Side-chain changes in an antibody Fv against the Thiamine S protein of Methanoplanus

The starting design is an antibody Fv that sits against a largely loop-built surface of the Thiamine S protein from Methanoplanus. All structures and outcomes here are computed predictions, and none comes from an assay.

Target: MRCKFTLTKENITKEAEFEEGTPLSDLLFNCGIIPDTVIIELNGRIIPEDEPAEEADYDVVTTASRG

Starting design: VH: EVQLVESGPGLVQPSQSLSITCTVSGFSLSNYGVHWVRQSPGKGLEWLGVIWSGGGTDYNAAFISRLSITKDNSKSQVFFKMNSLQPNDTAVYYCDRIISGGGGIVYWGQGTLVTVSA VL: DVLMTQSPLSLPVSLGDQASISCRSSQTLLDSDGDIYLEWYLQKPGQSPKLLIYKGSKLIYGVPDRFSGSGSGTDFTLKISRVEAEDLGVYYCFQSLQYPPTFGGGTKLEIK

Modelled complex:
Amino acid sequence: MRCKFTLTKENITKEAEFEEGTPLSDLLFNCGIIPDTVIIELNGRIIPEDEPAEEADYDVVTTASRG
Amino acid sequence: EVQLVESGPGLVQPSQSLSITCTVSGFSLSNYGVHWVRQSPGKGLEWLGVIWSGGGTDYNAAFISRLSITKDNSKSQVFFKMNSLQPNDTAVYYCDRIISGGGGIVYWGQGTLVTVSA
Amino acid sequence: DVLMTQSPLSLPVSLGDQASISCRSSQTLLDSDGDIYLEWYLQKPGQSPKLLIYKGSKLIYGVPDRFSGSGSGTDFTLKISRVEAEDLGVYYCFQSLQYPPTFGGGTKLEIK
């Protein structure tokens, strides 16, 4: 399975391959993105980072997290 | 999958101490803080405190004199201790984690009911 | 502490009605960057609270489009365009701008 992460502030797109059931946080780590520094959005909604990844184009918004 | 599970004593006698263990999975305590919230009939939902990923704590001033939160990162456990319980401390106690990147409490434990006998 | 005042305390509805729940804060929840630190939670009987709305108006994944949030620095509203049975329960607003973070007293959405 494949998806894209678009870092909207940086205007960078990263691609990931994954097995069904893989959490978004694992894919972000594998792309060099620290999950607690970003908000994940799909279709205008905020997605928890432990949700299983789907074949989709995610928006990834860098934040000043107080995790 | 992020999970938090509280394990507490159920019944506590007045003036005694409460100890609750929060066991976490699906994330590392070295990367995320854990918050504590309780829900009681008299006061509703109350934020009690947090232990941050680095081990620092912040407490609600109303509880700071009797509340201590500690953790063991290697065991994936957070320890909640509150002294001098009274009947109005009867509540469901939750450990919680916020969503990545911002302040929403997405991950709640199931809660543990603590009853302080009258 | 920031006082969060919800109204009404109980909101009886018929299924299919529009519902509107108010939350007011004793201090502004708007930070210097323009972010609103107001969240809405639903607690169904026997369950933990669940986050519905983040930053005043942003829906969490899986929350139906019939939910919306709006508001300004101290005055906030949650609306349900057509109430369904799964929407019944207690709604809480919550502020996280000032420590300690504080909850509203709750609004019970229930059948007439």

Numbering runs sequentially along each chain and follows no antibody scheme. The heavy chain, mainly through CDR-H3, meets the target's acidic D36, E49 and D50 and reaches its C-terminal G67. Light-chain CDR-L2 and the neighbouring framework lie along target R45, I46 and I47. Each step is compared with the parent, the best design up to that point.

Should heavy-chain I98V be made, recognition of the target is predicted to continue about unaltered. This CDR-H3 isoleucine has no steady target contact, and valine, one carbon smaller, only grazes target G67. Little is gained or lost, and the parent stays.

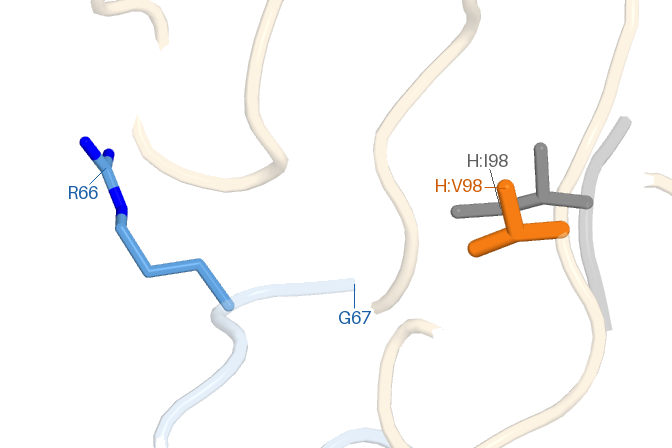
Heavy-chain I98V near target R66 and G67, with the old side chain gray, the new one orange and the target's residues blue. Here and below, any dashes link polar atoms that lie close in one sampled model; the description keeps to bonds found in a majority of the models.

All told, the heavy-chain S100R variant is predicted to bind more weakly. In CDR-H3, the serine rests against target P35 and E49 and hydrogen-bonds to E49 and the V38 backbone. Arginine might seem suited to this acidic neighbourhood, but it probably cannot reproduce those short-range bonds. The variant has no reliable pose to confirm this, and is dropped.

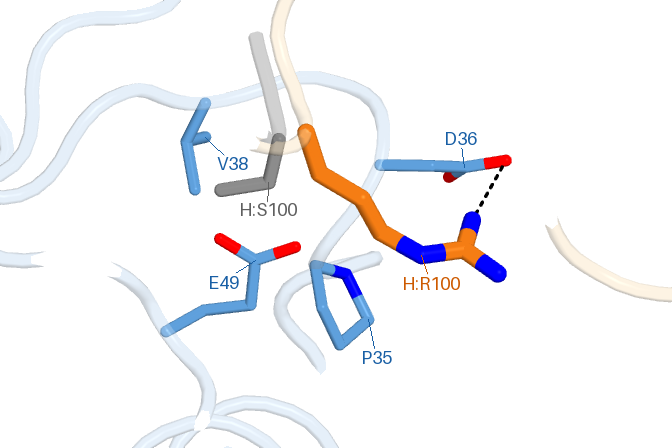
Heavy-chain S100R with target P35, D36, V38 and E49.

The light-chain L59D variant is a weaker predicted binder than the parent. The CDR-L2 leucine lies against target R45 and makes a backbone-to-backbone hydrogen bond with I46. Aspartate offers a charge complementary to R45 but less nonpolar surface, which may be the poorer bargain. Its placement is uncertain, and leucine stays.

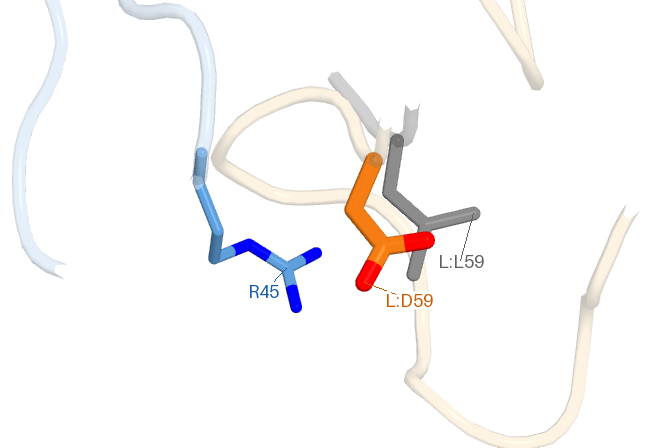
Light-chain L59D beside target R45.

With light-chain P61 in place of tyrosine, the change Y61P, the binder is expected to engage the target less readily. The CDR-L2 tyrosine pairs its backbone with target I46, packs against I47 and hydrogen-bonds to E54. Proline removes both the aromatic ring and the backbone NH, and restricts the loop's shape. Any of these could matter, since no dependable pose emerges. The change is discarded.

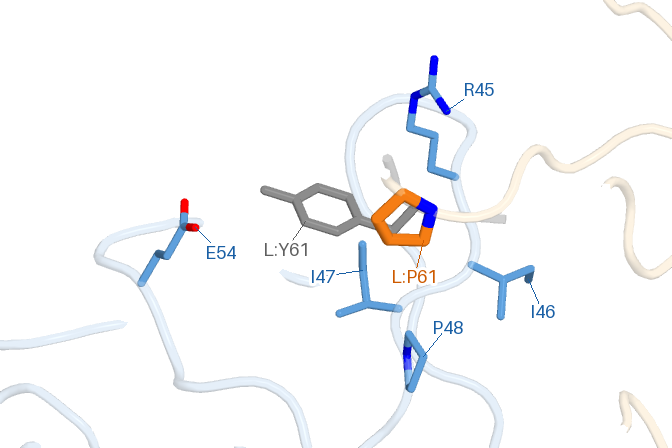
Light-chain Y61P with target R45, I46, I47, P48 and E54.

The light-chain L59K variant, set against the parent, is a roughly equivalent binder in the prediction. Lysine brings a positive charge where leucine meets target R45, yet fares better than aspartate, so simple charge matching does not explain this position. Its long aliphatic stem may stand in for leucine, though the pose is too uncertain to tell. The parent is kept.

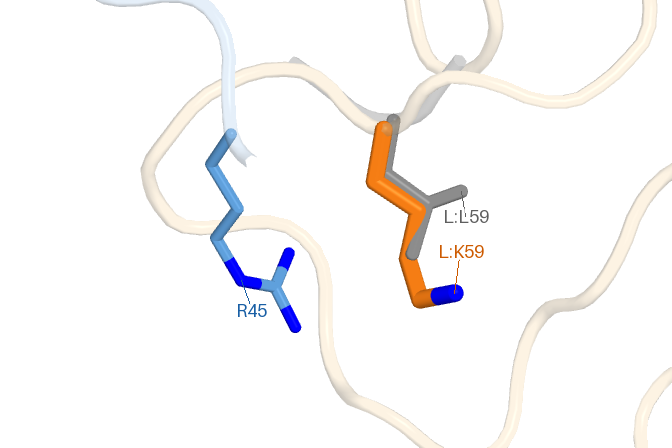
Light-chain L59K beside target R45.

Should heavy-chain R97H + light-chain L59Y + light-chain Y61G be made together, predicted recognition deteriorates. In CDR-H3, R97 forms a salt bridge with target E49, which a shorter, mostly neutral histidine is unlikely to keep. The light-chain changes put a ring where leucine meets target R45 and remove the side chain that touches I47 and E54. With no trustworthy pose, the blame cannot be divided, and none is retained.

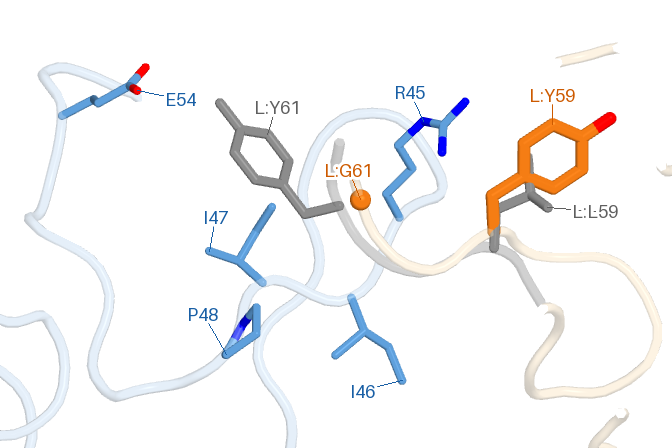
Light-chain Y61G and L59Y with target R45, I46, I47, P48 and E54.

All told, the light-chain Y54L variant is predicted to bind far more strongly. This framework tyrosine, just before CDR-L2, lies on target I39 and I46, whereas leucine touches only I46. Meanwhile heavy-chain Y32 exchanges its packing on target D36 for a hydrogen bond to E49, R97 gains a salt bridge to target D50, and S100 bonds to the target's P35 backbone. The smaller side chain plausibly lets the whole Fv settle better against the acidic patch. This variant becomes the parent.

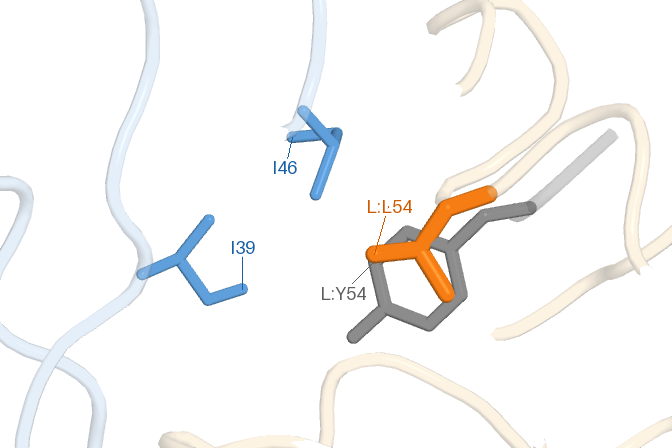
Light-chain Y54L with target I39 and I46.

The heavy-chain Y32N variant is a far weaker predicted binder than the parent. The CDR-H1 tyrosine now both packs against target E49 and hydrogen-bonds to it, while asparagine makes no lasting contact. An amide can donate a hydrogen bond, but this one apparently lacks the ring's reach and surface. Tyrosine stays.

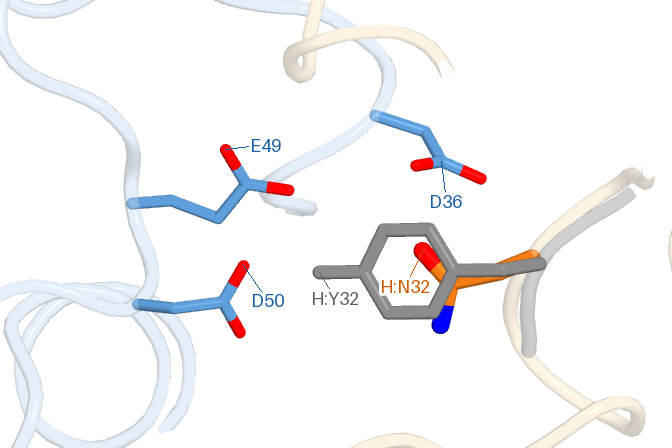
Heavy-chain Y32N with target D36, E49 and D50.

Given heavy-chain S100W, the binder is expected to engage the target less readily. Serine's hydrogen bonds to target E49 and to the backbone of P35 and V38 disappear, and the pose shifts, leaving tryptophan on target I39 and T63. Heavy-chain N31 and Y32 come to touch target F29 and P35 respectively, and light-chain D33 forms a salt bridge with target K9. These gains seem not to repay the lost bonds, and the parent stays.

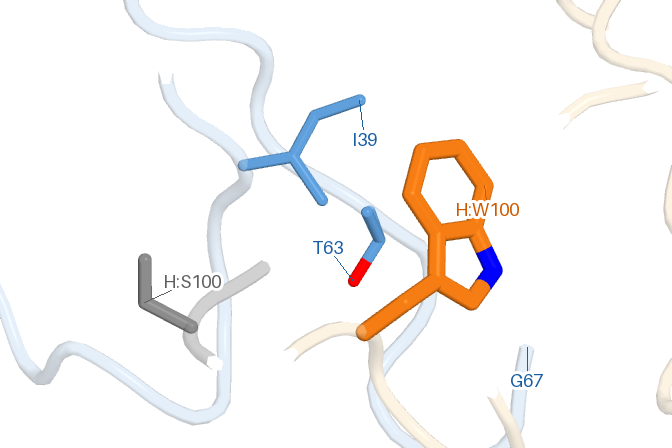
Heavy-chain S100W, with the old binder laid onto the new pose, beside target I39, T63 and G67.

The light-chain I60L variant, set against the parent, is a stronger predicted binder. Both residues at this CDR-L2 position make a backbone hydrogen bond to target R45 and pack against I46, but leucine also reaches P48. Moving the branch one carbon outward seems to fit this nonpolar surface better at no cost in size. The change is carried forward alongside Y54L.

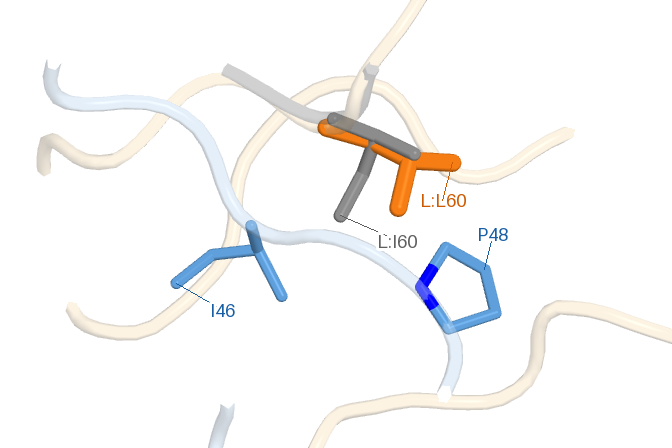
Light-chain I60L with target I46 and P48.

Should heavy-chain G101S be made, recognition is predicted to deteriorate. This CDR-H3 glycine uses its backbone to bond with target T63 and the backbone of D36 and V38. Serine keeps the D36 pairing, bonds to T63 and the D36 and A64 backbone, and touches S65. However, the V38 pairing goes, and heavy-chain S100 loses its bond to target P35 and its packing on E49. Even a small side chain appears to disturb the loop, so glycine stays.

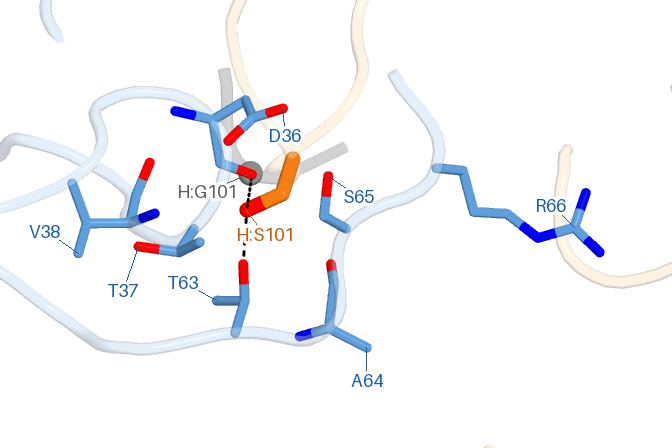
Heavy-chain G101S with target D36, V38, T63, A64 and S65.

All told, heavy-chain I98V, made now on the parent carrying both light-chain changes, leaves predicted binding about the same. Neither isoleucine nor valine holds a steady contact with the target here, which fits the indifference. The parent is unchanged.

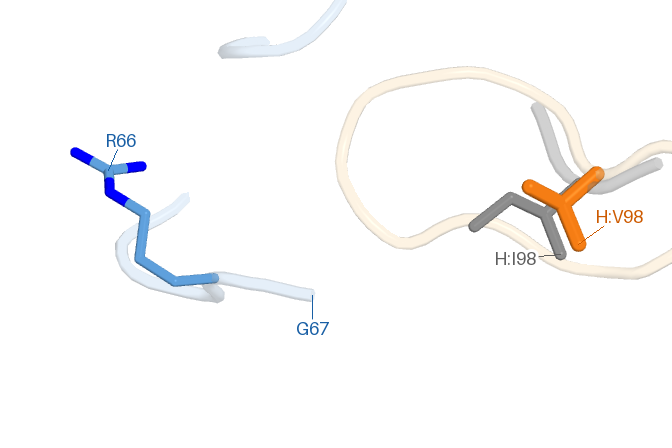
Heavy-chain I98V near target R66 and G67.

The heavy-chain I99D + G101L + Y107M variant is a far weaker predicted binder than the parent. All three changes lie in CDR-H3. I99 rests on target P48, whereas aspartate brings a negative charge close to E49. Leucine at 101 bonds through its backbone to target T63 and S65 but loses glycine's pairing with D36 and V38. Methionine at 107 gives up tyrosine's hydrogen bond and packing with target D50. Heavy-chain V2 and S100 lose contacts too, and gains at target K9, F29 and A64 do not compensate. Each change is a plausible culprit, and all are dropped.

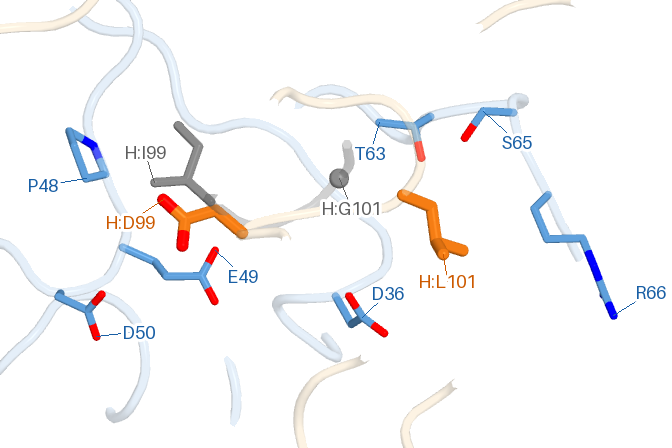
Heavy-chain G101L and I99D with target D36, P48, E49, D50, T63 and S65.

Carrying heavy-chain Y32D, the binder is expected to engage the target far less readily. Tyrosine's bond and packing with target E49 give way to a carboxylate near both D36 and E49, and heavy-chain Y107 loses its packing on target D50. Repulsion probably contributes, but neutral asparagine also fares very badly, so losing the tyrosine may be enough. The change is rejected.

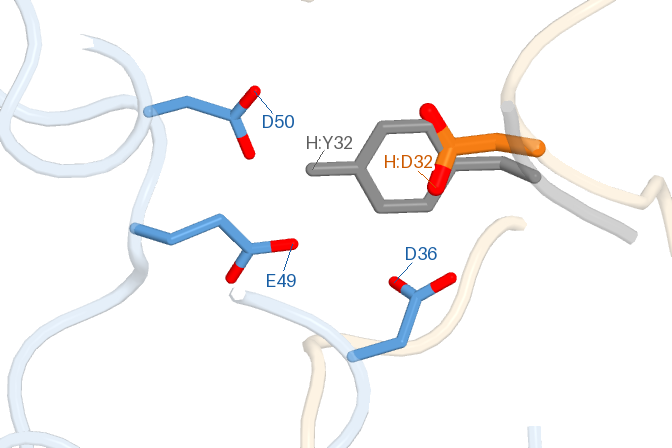
Heavy-chain Y32D with target D36, E49 and D50.

The heavy-chain G101N variant, set against the parent, is a weaker predicted binder. Glycine's backbone bonds are replaced by glancing contacts with target D36, T63, A64 and S65. As with serine, a side chain seems to hinder the loop's close approach, and glycine is kept.

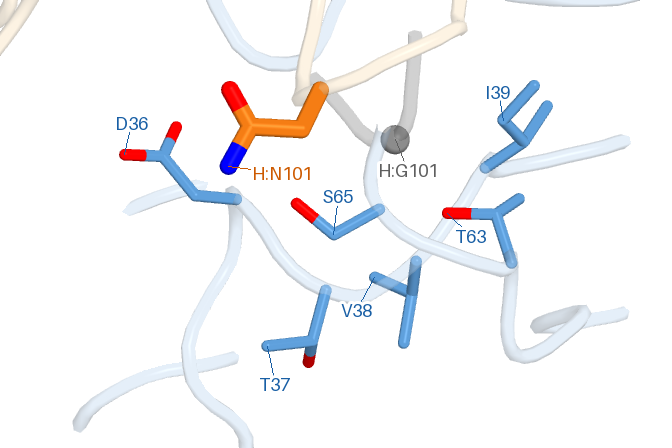
Heavy-chain G101N with target D36, V38, T63 and S65.

Should light-chain L54Y be made, restoring the original residue, predicted recognition deteriorates sharply. Tyrosine again covers target I39 as well as I46, where leucine meets only I46. The local contacts do not explain the loss, but the preference for leucine holds with I60L present, and touching more of the target is evidently no guarantee of a better fit. Leucine stays.

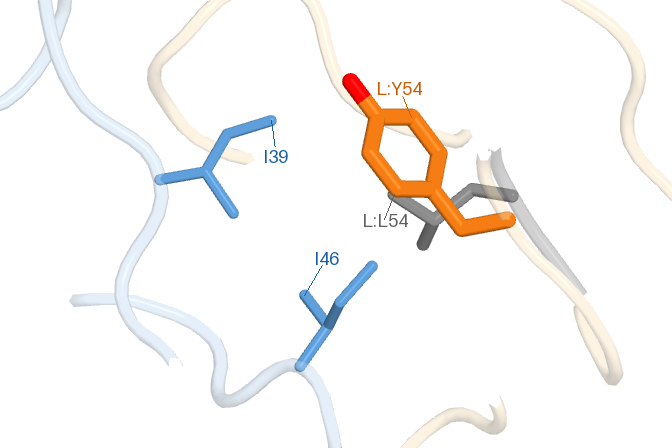
Light-chain L54Y with target I39 and I46.

All told, the heavy-chain G33N + I98V + S100W variant is predicted to bind more strongly. In this parent, neither G33 in CDR-H1 nor I98 has a steady target contact. Now N33 bonds to the backbone of target G67, both N33 and V98 pack against that residue, and heavy-chain H35 also bonds to its backbone. Tryptophan gives up serine's side-chain bonds but keeps the backbone bond to target E49 and spreads over S25, L28, P35, D36, V38 and E49. Heavy-chain G101 still bonds to target D36, though no longer backbone to backbone.

Alone, I98V is neutral and S100W is unfavorable on an earlier parent, while G33N is never tried singly. The hold on target G67 may steady a pose that accommodates tryptophan, but no one change can claim the credit. All three are carried forward.

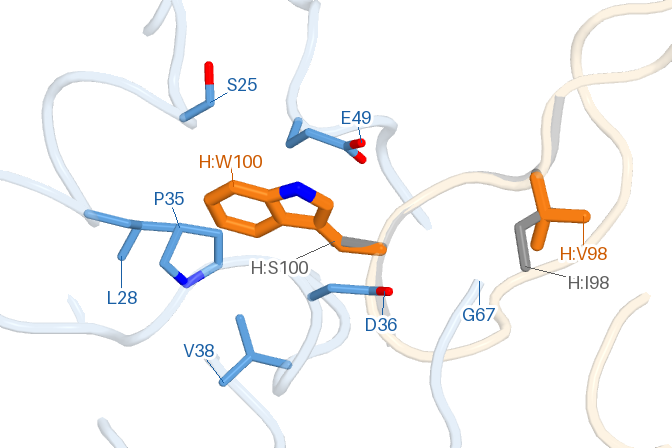
Heavy-chain S100W and I98V with target S25, L28, P35, D36, V38, E49 and G67.

The light-chain K58G variant is a far weaker predicted binder than the parent. This CDR-L2 lysine forms a salt bridge with target E41 and packs against I46, which glycine merely brushes. Heavy-chain Y32 also loses its hold on target E49, and N33 its bond to G67, despite new heavy-chain contacts with target D36, I39 and G67. Lysine's charge and aliphatic stem appear to help position both chains, and it stays.

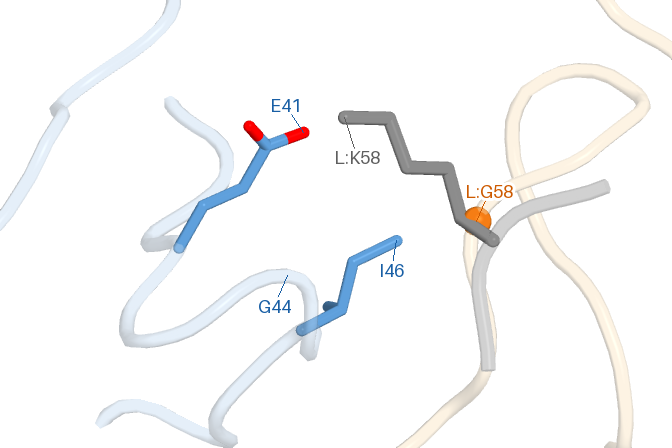
Light-chain K58G with target E41, G44 and I46.

The best design overall carries heavy-chain G33N + I98V + S100W and light-chain Y54L + I60L. It is predicted to bind far more strongly than the start, and its interface is modelled with confidence.

Final design: VH: EVQLVESGPGLVQPSQSLSITCTVSGFSLSNYNVHWVRQSPGKGLEWLGVIWSGGGTDYNAAFISRLSITKDNSKSQVFFKMNSLQPNDTAVYYCDRVIWGGGGIVYWGQGTLVTVSA VL: DVLMTQSPLSLPVSLGDQASISCRSSQTLLDSDGDIYLEWYLQKPGQSPKLLILKGSKLLYGVPDRFSGSGSGTDFTLKISRVEAEDLGVYYCFQSLQYPPTFGGGTKLEIK

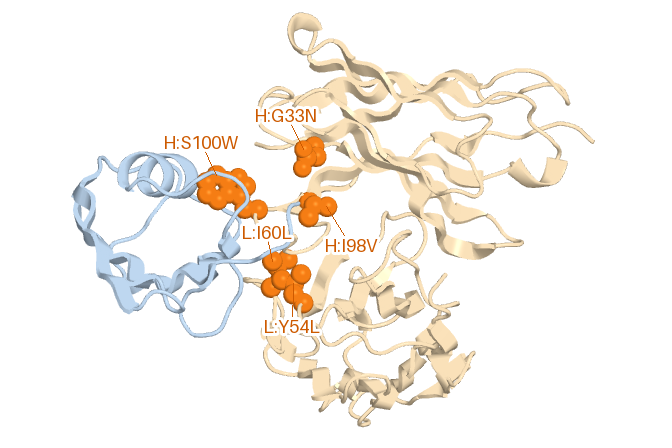
The whole final complex, with the target pale blue, the binder pale orange and the side chains that differ from the start as orange spheres.

At the target's acidic E49 and D50, the predictions favor long hydrogen-bond donors and positive charge: heavy-chain Y32, R97 and Y107, with Y32 the best supported by single changes. Beside them, they favor glycine at heavy-chain 101 for close backbone bonding, and retain nonpolar I99 on target P48. Tryptophan at heavy-chain 100 is favored only in the design that also has N33 and V98 against target G67, while serine is preferred in the earlier ones.

Around target I46, the predictions favor leucine at light-chain 54 and 60, and lysine at 58 to reach target E41. The backbone pairing of light-chain L59 and Y61 with target I46 persists from start to finish, as does the salt bridge from light-chain D65 to target R45. The things to avoid are short or acidic replacements for heavy-chain Y32, arginine at heavy-chain 100 and the side chains tried at 101, and, in the light chain, tyrosine at 54, glycine at 58, aspartate at 59 and proline at 61.